The target is a DUF6894 family protein from Roseovarius, or possibly one domain of it.

Target sequence: MAHFYFDVNDGRKRSVDDYGVTYNIKDEAKQAAMRELSLIIRDDLPDGERANYVVTVRDETSTPIYVVMAAVMGESLLEYT

Starting nanobody, numbered sequentially along the chain: QVQLVESGGGPVEAGGSLRLSCAASGRDADSVNIAWFRQAPGKEREFLSVLFGDGDGISIADSVKGRFTMSRDPAKITVYLQMNGLKPEDTAVYYCAASQRLSLHLRKRYEEYYDWGQGTQVTVSS

Co-folded model of the target and the binder:
């Protein structure tokens, strides 16, 4: 079993994970970070401006061991020349 | 929709133990996120623990860490909360709750859970 912490930064605020999650399988932490990233983007509903999302995985000693990032931007094509 | 039924509550003396059960049924009952909350009279609902349906990850609140543990049966339809070293301040109604898509940073917010059991009373005497 392994314990990991999942911190989130959306470019405006940082959410530090004080609880963590325990998994039976160590490889689950990467998938959990990717799932968290997708759920955050879904819930944030960007309004057409640039948004950057970072999920950082820390191990039980608070050492960062994995990071996943995404950038979302929208642009109107009607004014594109 | 997931239907949830709690059982295993009752009176217990301080220092004692109880094991609560949450039986889940309905569509996707074996893959939803299932959490334990409790509510003492006059207080807001308190997050205790959650088992995530994807990857079987478990989070436990610091207030009960080391005393409470969470587990699931092999069929994945019953979730347990093992409570050890019980104290009078643990007296509350205990609820299990389900959420199908649950962001990790929202895990302790009761608003993110939309299927709830009826609750089981735990009363710890000193």
């Amino acid at each position: 079993m392994a314990h990991f912490y999942f911190d989130v930064n959306d470019g405006r605020k940082r959410s530090v994970d004080d609880y963590g999650v325990t998994y039976n399988i160590k490889d689950e932490a990467k998938q959990a970070a990717m799932r968290e990233l997708s759920l955050i983007i879904r819930d944030d509903l960007p309004d057409g401006e640039r948004a950057n999302y970072v999920v950082t995985v820390r191990d039980e000693t608070s050492t960062p061991i994995y990071v996943v990032m995404a950038a979302v931007m929208g642009e109107s094509l009607l004014e594109y020349t | 929709q997931v239907q949830l039924v709690e059982s295993g509550g009752g009176p217990v003396e301080a220092g004692g133990s109880l094991r609560l059960s949450c039986a889940a049924s309905g569509r996707d009952a074996d893959s939803v996120n299932i959490a334990w909350f409790r509510q003492a009279p006059g207080k807001e609902r308190e997050f205790l623990s959650v088992l995530f349906g994807d990857g079987d990850g478990i989070s436990i609140a610091d207030s009960v860490k080391g005393r409470f543990t969470m587990s699931r049966d092999p069929a994945k339809i019953t979730v347990y909360l093992q409570m050890n070293g019980l104290k009078p301040e643990d007296t509350a109604v205990y609820y299990c709750a389900a959420s199908q898509r649950l962001s990790l940073h929202l895990r302790k917010r009761y608003e993110e859970y939309y299927d709830w059991g009826q609750g089981t009373q735990v009363t710890v005497s000193s």

Every structure and outcome here is a computer prediction, not a lab measurement.

## Round 1: Phe52 and Ser59

Problem: Is predicted binding enhanced by changing the binder's phenylalanine 52 to leucine and serine 59 to glycine, both in CDR2?

Solution: No, it is diminished. Leu52 still rests against the target's Val21, but Gly59 lacks the hydroxyl that hydrogen-bonded to the target's Gly20 backbone. Either change could be responsible, and the starting design remains the running best.

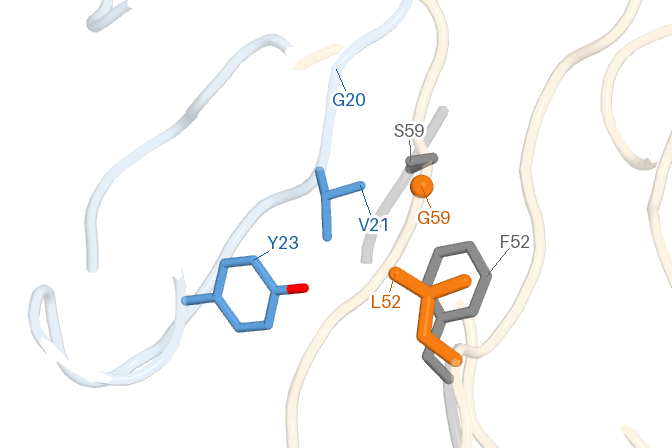
Serine 59 to glycine and phenylalanine 52 to leucine, with old side chains gray, new ones orange, and the target's Gly20, Val21 and Tyr23 blue. These views use one predicted model apiece and draw its polar contacts as dashes; some don't hold up in repeat predictions, and the text doesn't count them.

## Round 2: Asp56 and Lys108

Problem: What do aspartate 56 to lysine (CDR2) and lysine 108 to arginine (CDR3) do to binding?

Solution: They weaken predicted binding and are dropped. Both form new salt bridges, Lys56 with the target's Glu28 and Arg108 with its Asp17. However, the binder's His105 loses its backbone hydrogen bond to the target's Glu36 and its packing against Ile40, which may outweigh the gains.

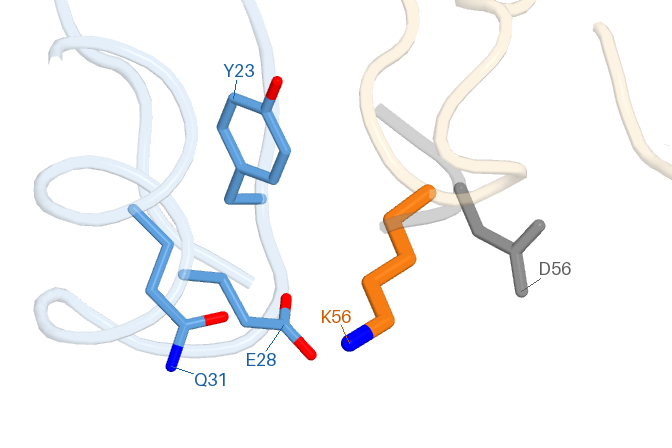
Aspartate 56 to lysine, with the target's Tyr23, Glu28 and Gln31.

## Round 3: Gly55 and Asp56

Problem: If glycine 55 to leucine and aspartate 56 to glutamate were the only differences from the running best, would binding remain the same?

Solution: Yes, in the prediction, and neither is kept. Leu55 adds packing against the target's Tyr23, Gln31 and Ala32 to no evident benefit. Glu56, like the aspartate, only grazes the target's Thr22.

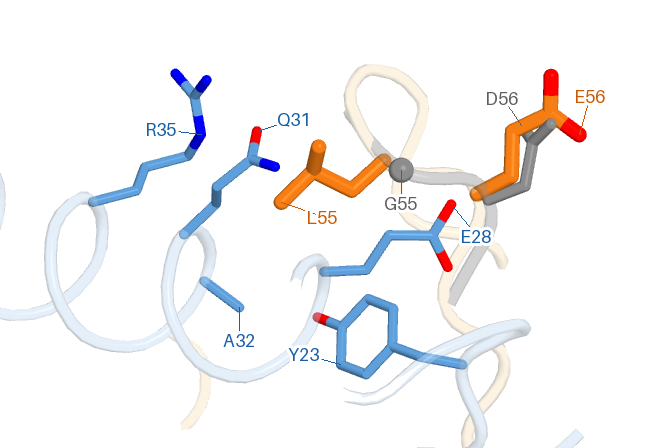
Glycine 55 to leucine and aspartate 56 to glutamate, with the target's Tyr23, Glu28, Gln31, Ala32 and Arg35.

## Round 4: Asp54 and Gly57

Problem: What happens to affinity when aspartate 54 to glutamate and glycine 57 to lysine are introduced into CDR2?

Solution: Predicted affinity falls sharply, and both are discarded. Asp54 lay against the target's Arg35, and Gly57 skimmed its Val21, Thr22 and Tyr23. The variant cannot be placed reliably on the target, so its contacts are unknown.

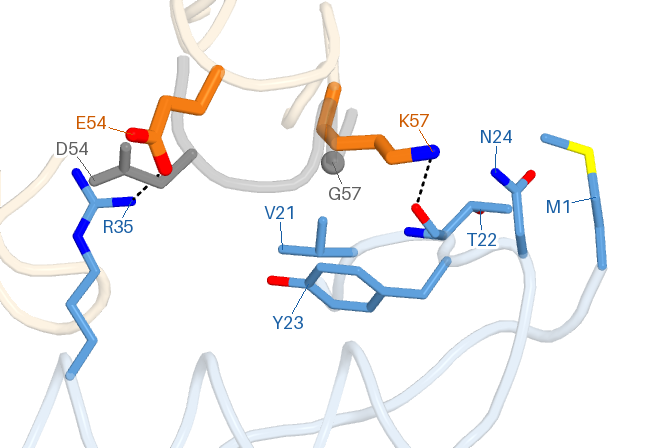
Glycine 57 to lysine and aspartate 54 to glutamate, with the target's Val21, Thr22, Tyr23 and Arg35.

## Round 5: Gly57 and Arg107

Problem: Is binding enhanced by glycine 57 to asparagine together with arginine 107 to isoleucine in CDR3?

Solution: No, predicted binding is greatly diminished, and the pair is rejected. Again no trustworthy complex emerges. Isoleucine cannot supply Arg107's salt bridge to the target's Asp17 or its hydrogen bond to the Gly20 backbone, but this round cannot apportion blame.

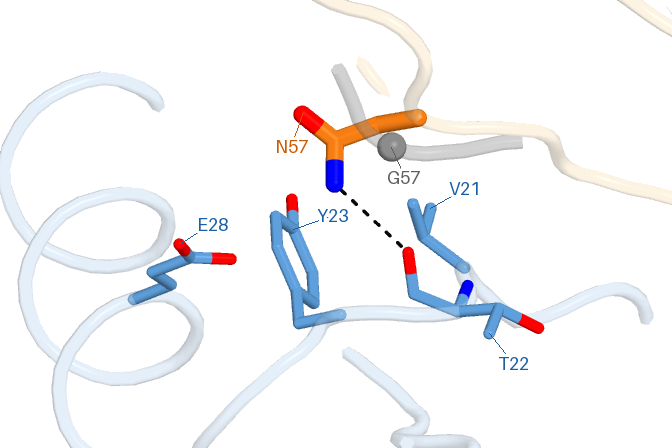
Glycine 57 to asparagine, with the target's Val21, Thr22, Tyr23 and Glu28.

## Round 6: Gly57

Problem: What does glycine 57 to asparagine do alone?

Solution: It severely weakens predicted binding, leaving the placement uncertain, so glycine stays. Its neighbour Ile58 pairs backbone to backbone with the target's Thr22. A side chain at 57 probably crowds that strand or disfavors a backbone shape the pairing needs, which could also explain rounds 4 and 5.

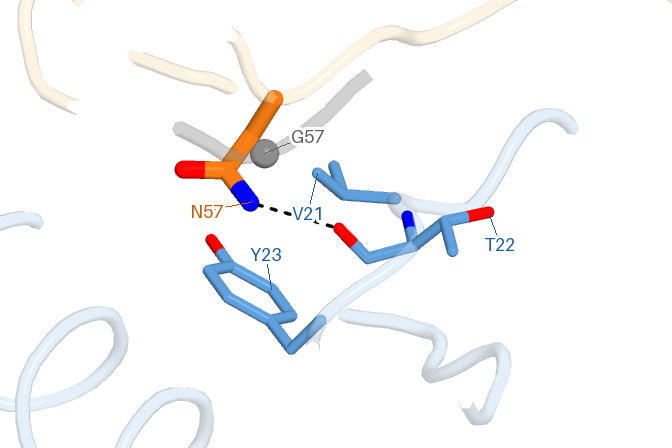
Glycine 57 to asparagine, with the target's Val21, Thr22 and Tyr23.

## Round 7: Leu104

Problem: If leucine 104 to isoleucine in CDR3 were the only difference, would binding remain the same?

Solution: No, it is predicted to increase, giving a new running best. Ile104 gives up contact with the target's Val21 but still packs against Phe6 and Glu36 and keeps its backbone hydrogen bond to Glu36. The binder's His105 now reaches the target's Val8. Isoleucine branches nearer the backbone, which may seat the loop better.

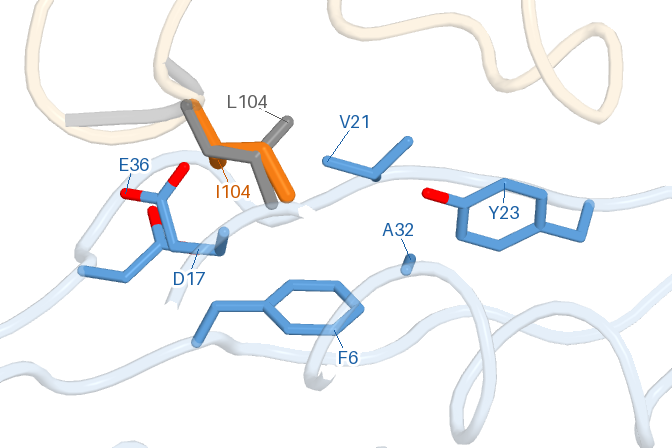
Leucine 104 to isoleucine, with the target's Phe6, Val21 and Glu36.

## Round 8: Ser103 and Leu106

Problem: What happens to affinity with serine 103 to isoleucine and leucine 106 to isoleucine in CDR3?

Solution: Predicted affinity falls, so neither is retained. Ile103 packs against the target's Glu36, Leu39, Ile40 and Asp43, which serine only brushed. But position 106 loses its light touch on Asp43, and the binder's Arg107 loses its hydrogen bond to the target's Gly20, perhaps because the loop shifts.

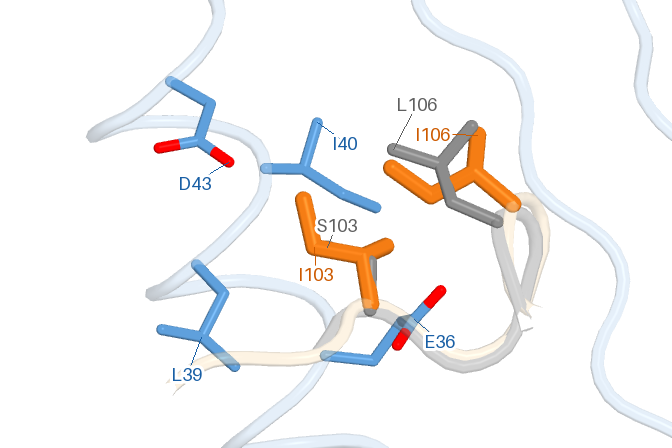
Serine 103 to isoleucine and leucine 106 to isoleucine, with the target's Glu36, Leu39, Ile40 and Asp43.

## Round 9: Ser103 and Ile104

Problem: Is binding enhanced by serine 103 to aspartate plus isoleucine 104 to leucine?

Solution: No, predicted binding is much diminished, and both are dropped. Asp103 puts a negative charge beside the target's Glu36 and Asp43, where repulsion is likely. Leu104 keeps the isoleucine's contacts but undoes round 7's gain.

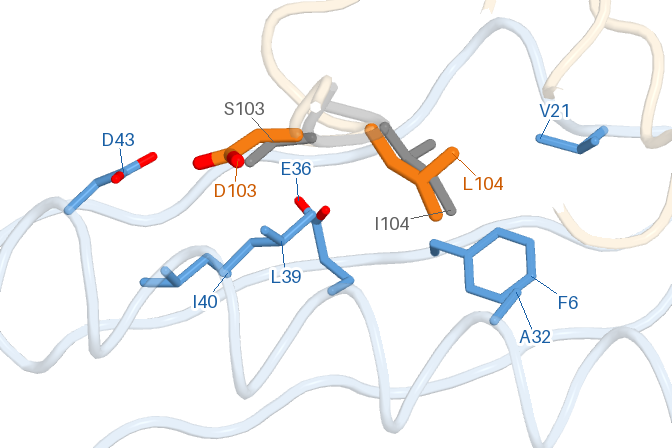
Isoleucine 104 to leucine and serine 103 to aspartate, with the target's Phe6, Glu36 and Asp43.

## Round 10: Ile58 and Ile104

Problem: What do isoleucine 58 to phenylalanine and isoleucine 104 to histidine do to binding?

Solution: They weaken predicted binding greatly and are discarded. Phe58 keeps the backbone pairing with the target's Thr22 and adds packing there, while His104 retains Phe6 and Glu36 and reaches Val21. These contacts do not explain the drop, though a polar ring may sit poorly beside Phe6 and Val21.

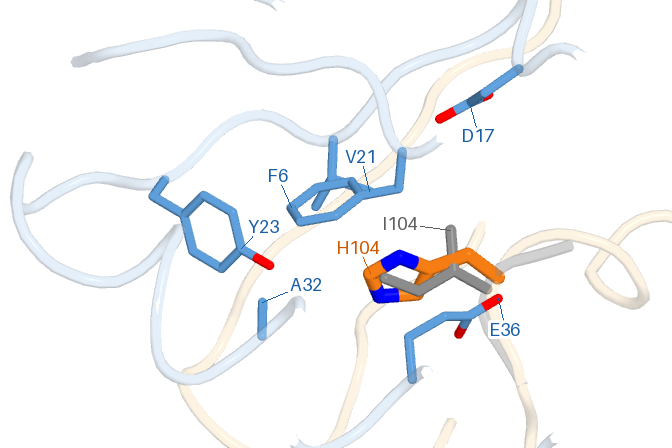
Isoleucine 104 to histidine, with the target's Phe6, Val21 and Glu36.

## Round 11: Asp54 and Asp56

Problem: If aspartate 54 to glycine and aspartate 56 to serine were the only differences, would binding remain the same?

Solution: Yes, it is predicted to, so the running best stands. Gly54 lets go of the target's Arg35, while Ser56 forms new hydrogen bonds with its Asn24 and Glu28. Loss and gain may cancel.

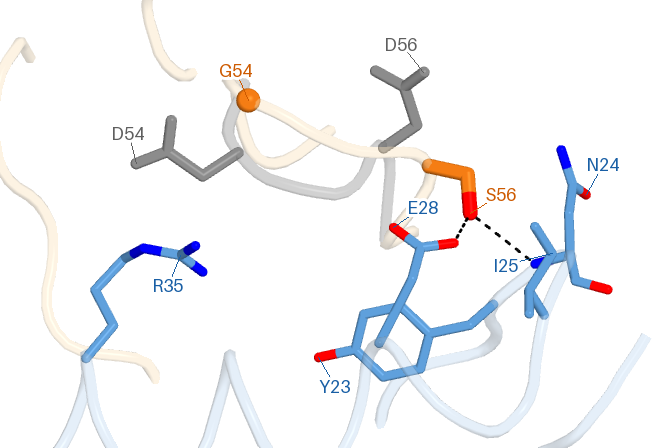
Aspartate 56 to serine and aspartate 54 to glycine, with the target's Asn24, Glu28 and Arg35.

## Round 12: Arg101

Problem: What happens to affinity when arginine 101 to lysine is introduced into CDR3?

Solution: Predicted affinity holds steady, and arginine stays. Both residues lie against the target's Leu39. Lysine avoids the like charge of the target's Arg42 but also loses the packing there, plausibly an even trade.

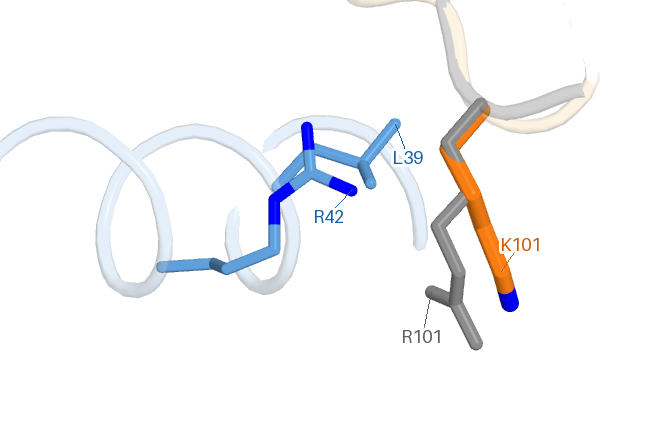
Arginine 101 to lysine, with the target's Leu39 and Arg42.

## Round 13: Asp54 and Ser103

Problem: Is binding enhanced by aspartate 54 to glutamate with serine 103 to proline?

Solution: Yes, predicted binding is enhanced, and both join the running best. The longer Glu54 adds a salt bridge to its existing contacts with the target's Arg35. Pro103 settles against the target's Leu39 and may stiffen CDR3. The binder's Lys108 also gains a salt bridge to the target's Asp18. Neither substitution can take sole credit.

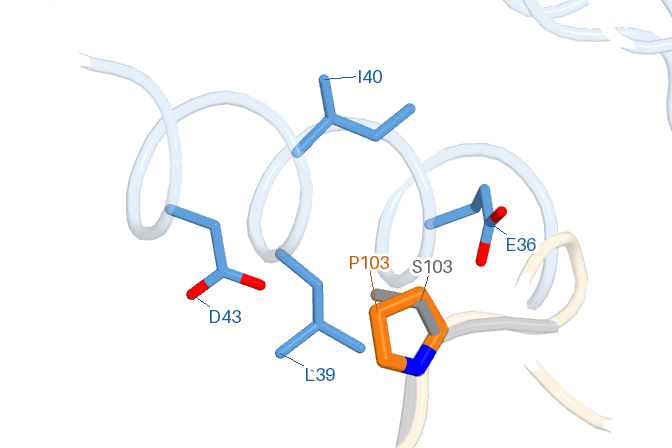
Serine 103 to proline, with the target's Glu36, Leu39, Ile40 and Asp43.

## Round 14: Lys108 and Glu112

Problem: What do lysine 108 to aspartate and glutamate 112 to arginine, both in CDR3, do to binding?

Solution: They strengthen predicted binding and are carried forward. Asp108 trades the salt bridge with the target's Asp18 for a hydrogen bond to Tyr19, against which it still packs. Arg112 forms a salt bridge with the target's Asp43, where glutamate had no lasting contact. Either or both may drive the gain.

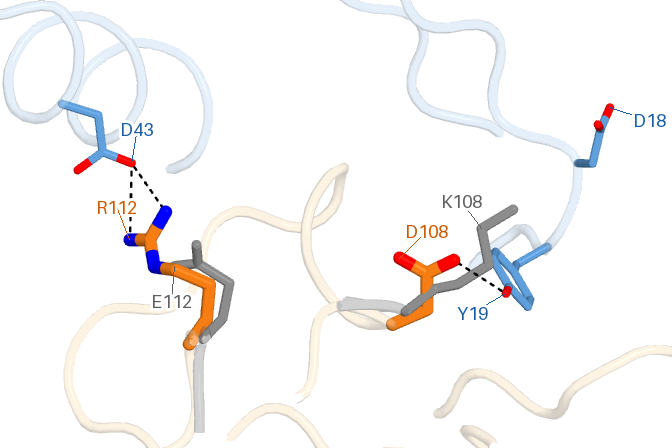
Lysine 108 to aspartate and glutamate 112 to arginine, with the target's Asp18, Tyr19 and Asp43.

## Round 15: Gly55 and Arg112

Problem: If glycine 55 to histidine and arginine 112 to tyrosine were the only differences, would binding remain the same?

Solution: No, it is predicted to decrease, so both are dropped. His55 leans on the target's Tyr23, but the binder's Glu54 loses its backbone hydrogen bond to the target's Arg35. Uncharged Tyr112 forfeits the Asp43 salt bridge. Either loss could matter.

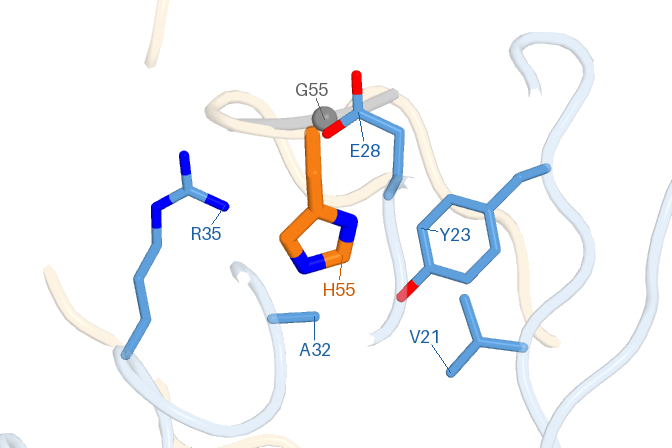
Glycine 55 to histidine, with the target's Tyr23, Glu28 and Arg35.

## Round 16: Phe52 and Asp108

Problem: What happens to affinity with phenylalanine 52 to tyrosine and aspartate 108 to leucine?

Solution: Predicted affinity falls steeply, and neither is kept. Tyr52 still meets the target's Val21, though its hydroxyl may be unwelcome there. Leu108 packs against the target's Tyr19 but cannot hydrogen-bond to it through its side chain. As in round 8, the binder's Arg107 loses its bond to the target's Gly20.

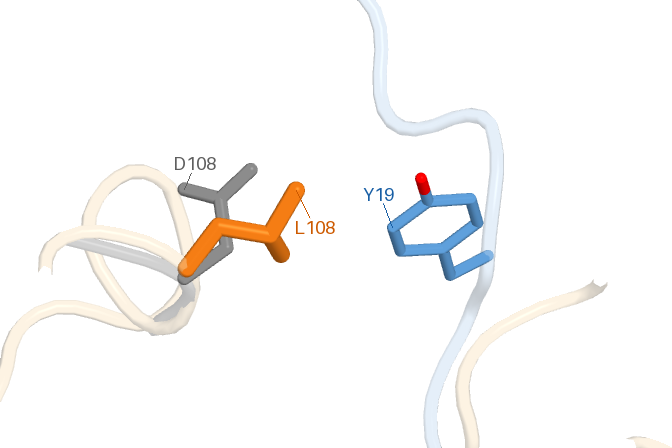
Aspartate 108 to leucine, with the target's Tyr19.

## Round 17: His105 and Arg112

Problem: Is binding enhanced by histidine 105 to tyrosine plus arginine 112 to lysine?

Solution: No, predicted binding is essentially unaltered, and the running best stands. Tyr105 preserves the packing against the target's Val8, Ser15 and Ile40 and the backbone hydrogen bond to Glu36, losing only the side-chain bond. Lys112 does not hold the target's Asp43, suggesting that this salt bridge is dispensable or compensated.

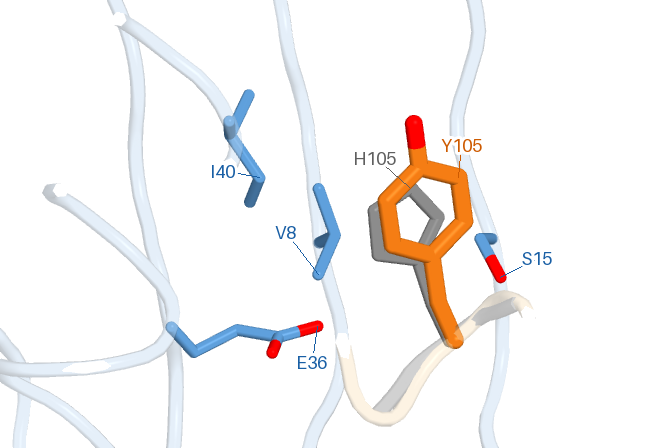
Histidine 105 to tyrosine, with the target's Val8, Ser15, Glu36 and Ile40.

## Round 18: Glu54 and Asp56

Problem: What do glutamate 54 to aspartate and aspartate 56 to tryptophan do to binding?

Solution: Nothing notable; predicted binding holds steady, and neither is adopted. Asp54 loses the salt bridge to the target's Arg35 but keeps its other contacts, while Trp56 merely grazes the target's Thr22. This hints, without proving, that proline mattered more in round 13.

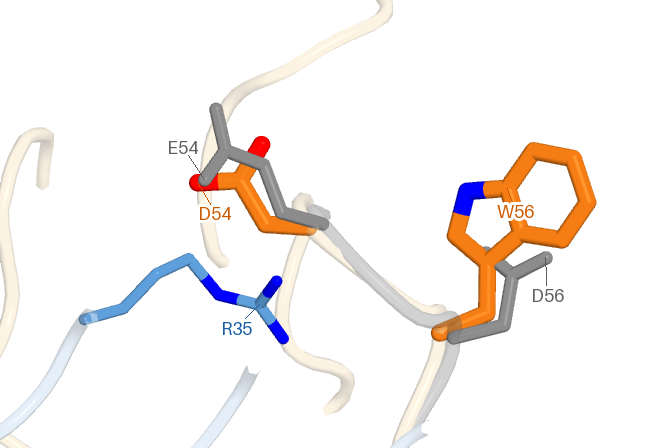
Glutamate 54 to aspartate and aspartate 56 to tryptophan, with the target's Arg35.

## The overall best

The best design comes from round 14 and carries Glu54, Pro103, Ile104, Asp108 and Arg112. Its interface is modelled with confidence, and its predicted binding is far better than the starting nanobody's.

Final sequence: QVQLVESGGGPVEAGGSLRLSCAASGRDADSVNIAWFRQAPGKEREFLSVLFGEGDGISIADSVKGRFTMSRDPAKITVYLQMNGLKPEDTAVYYCAASQRLPIHLRDRYERYYDWGQGTQVTVSS

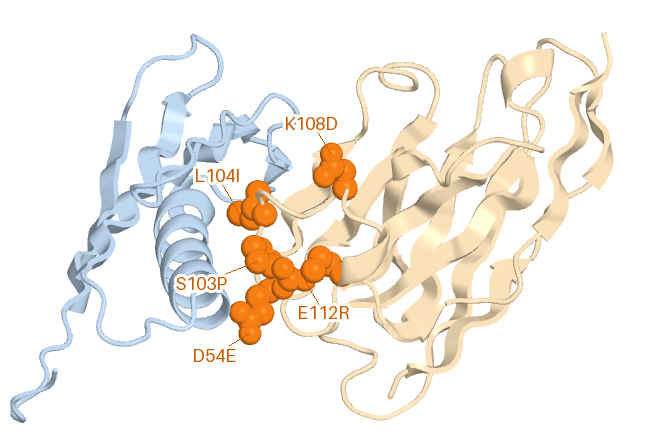
The final complex, with the target pale blue, the binder pale orange and the side chains that differ from the start as orange spheres.

## What this target wants

In CDR2, the predictions favor glycine at 57, beside Ile58's backbone pairing with the target's Thr22. They also support keeping Phe52 against the target's Val21 and Ser59 bonded to its Gly20, though neither was changed alone. Position 54 suits either acidic residue beside the target's Arg35, and 56 appears permissive.

In CDR3, they favor isoleucine at 104 against the target's Phe6, proline at 103 against its Leu39, and histidine or tyrosine at 105 over its Val8 and Ile40. The backbones of 104 and 105 hydrogen-bond to the target's Glu36. Arg107 ties down the target's Asp17 and Gly20, while Asp108 and the framework's Phe47 hold its Tyr19. Arginine or lysine serves at 101 and 112.

The predictions argue against a side chain at 57 and, less directly, against negative charge at 103, a polar ring at 104 or anything that loosens Arg107. Extra packing or salt bridges alone are no guarantee of better predicted binding, especially when existing backbone hydrogen bonds are lost.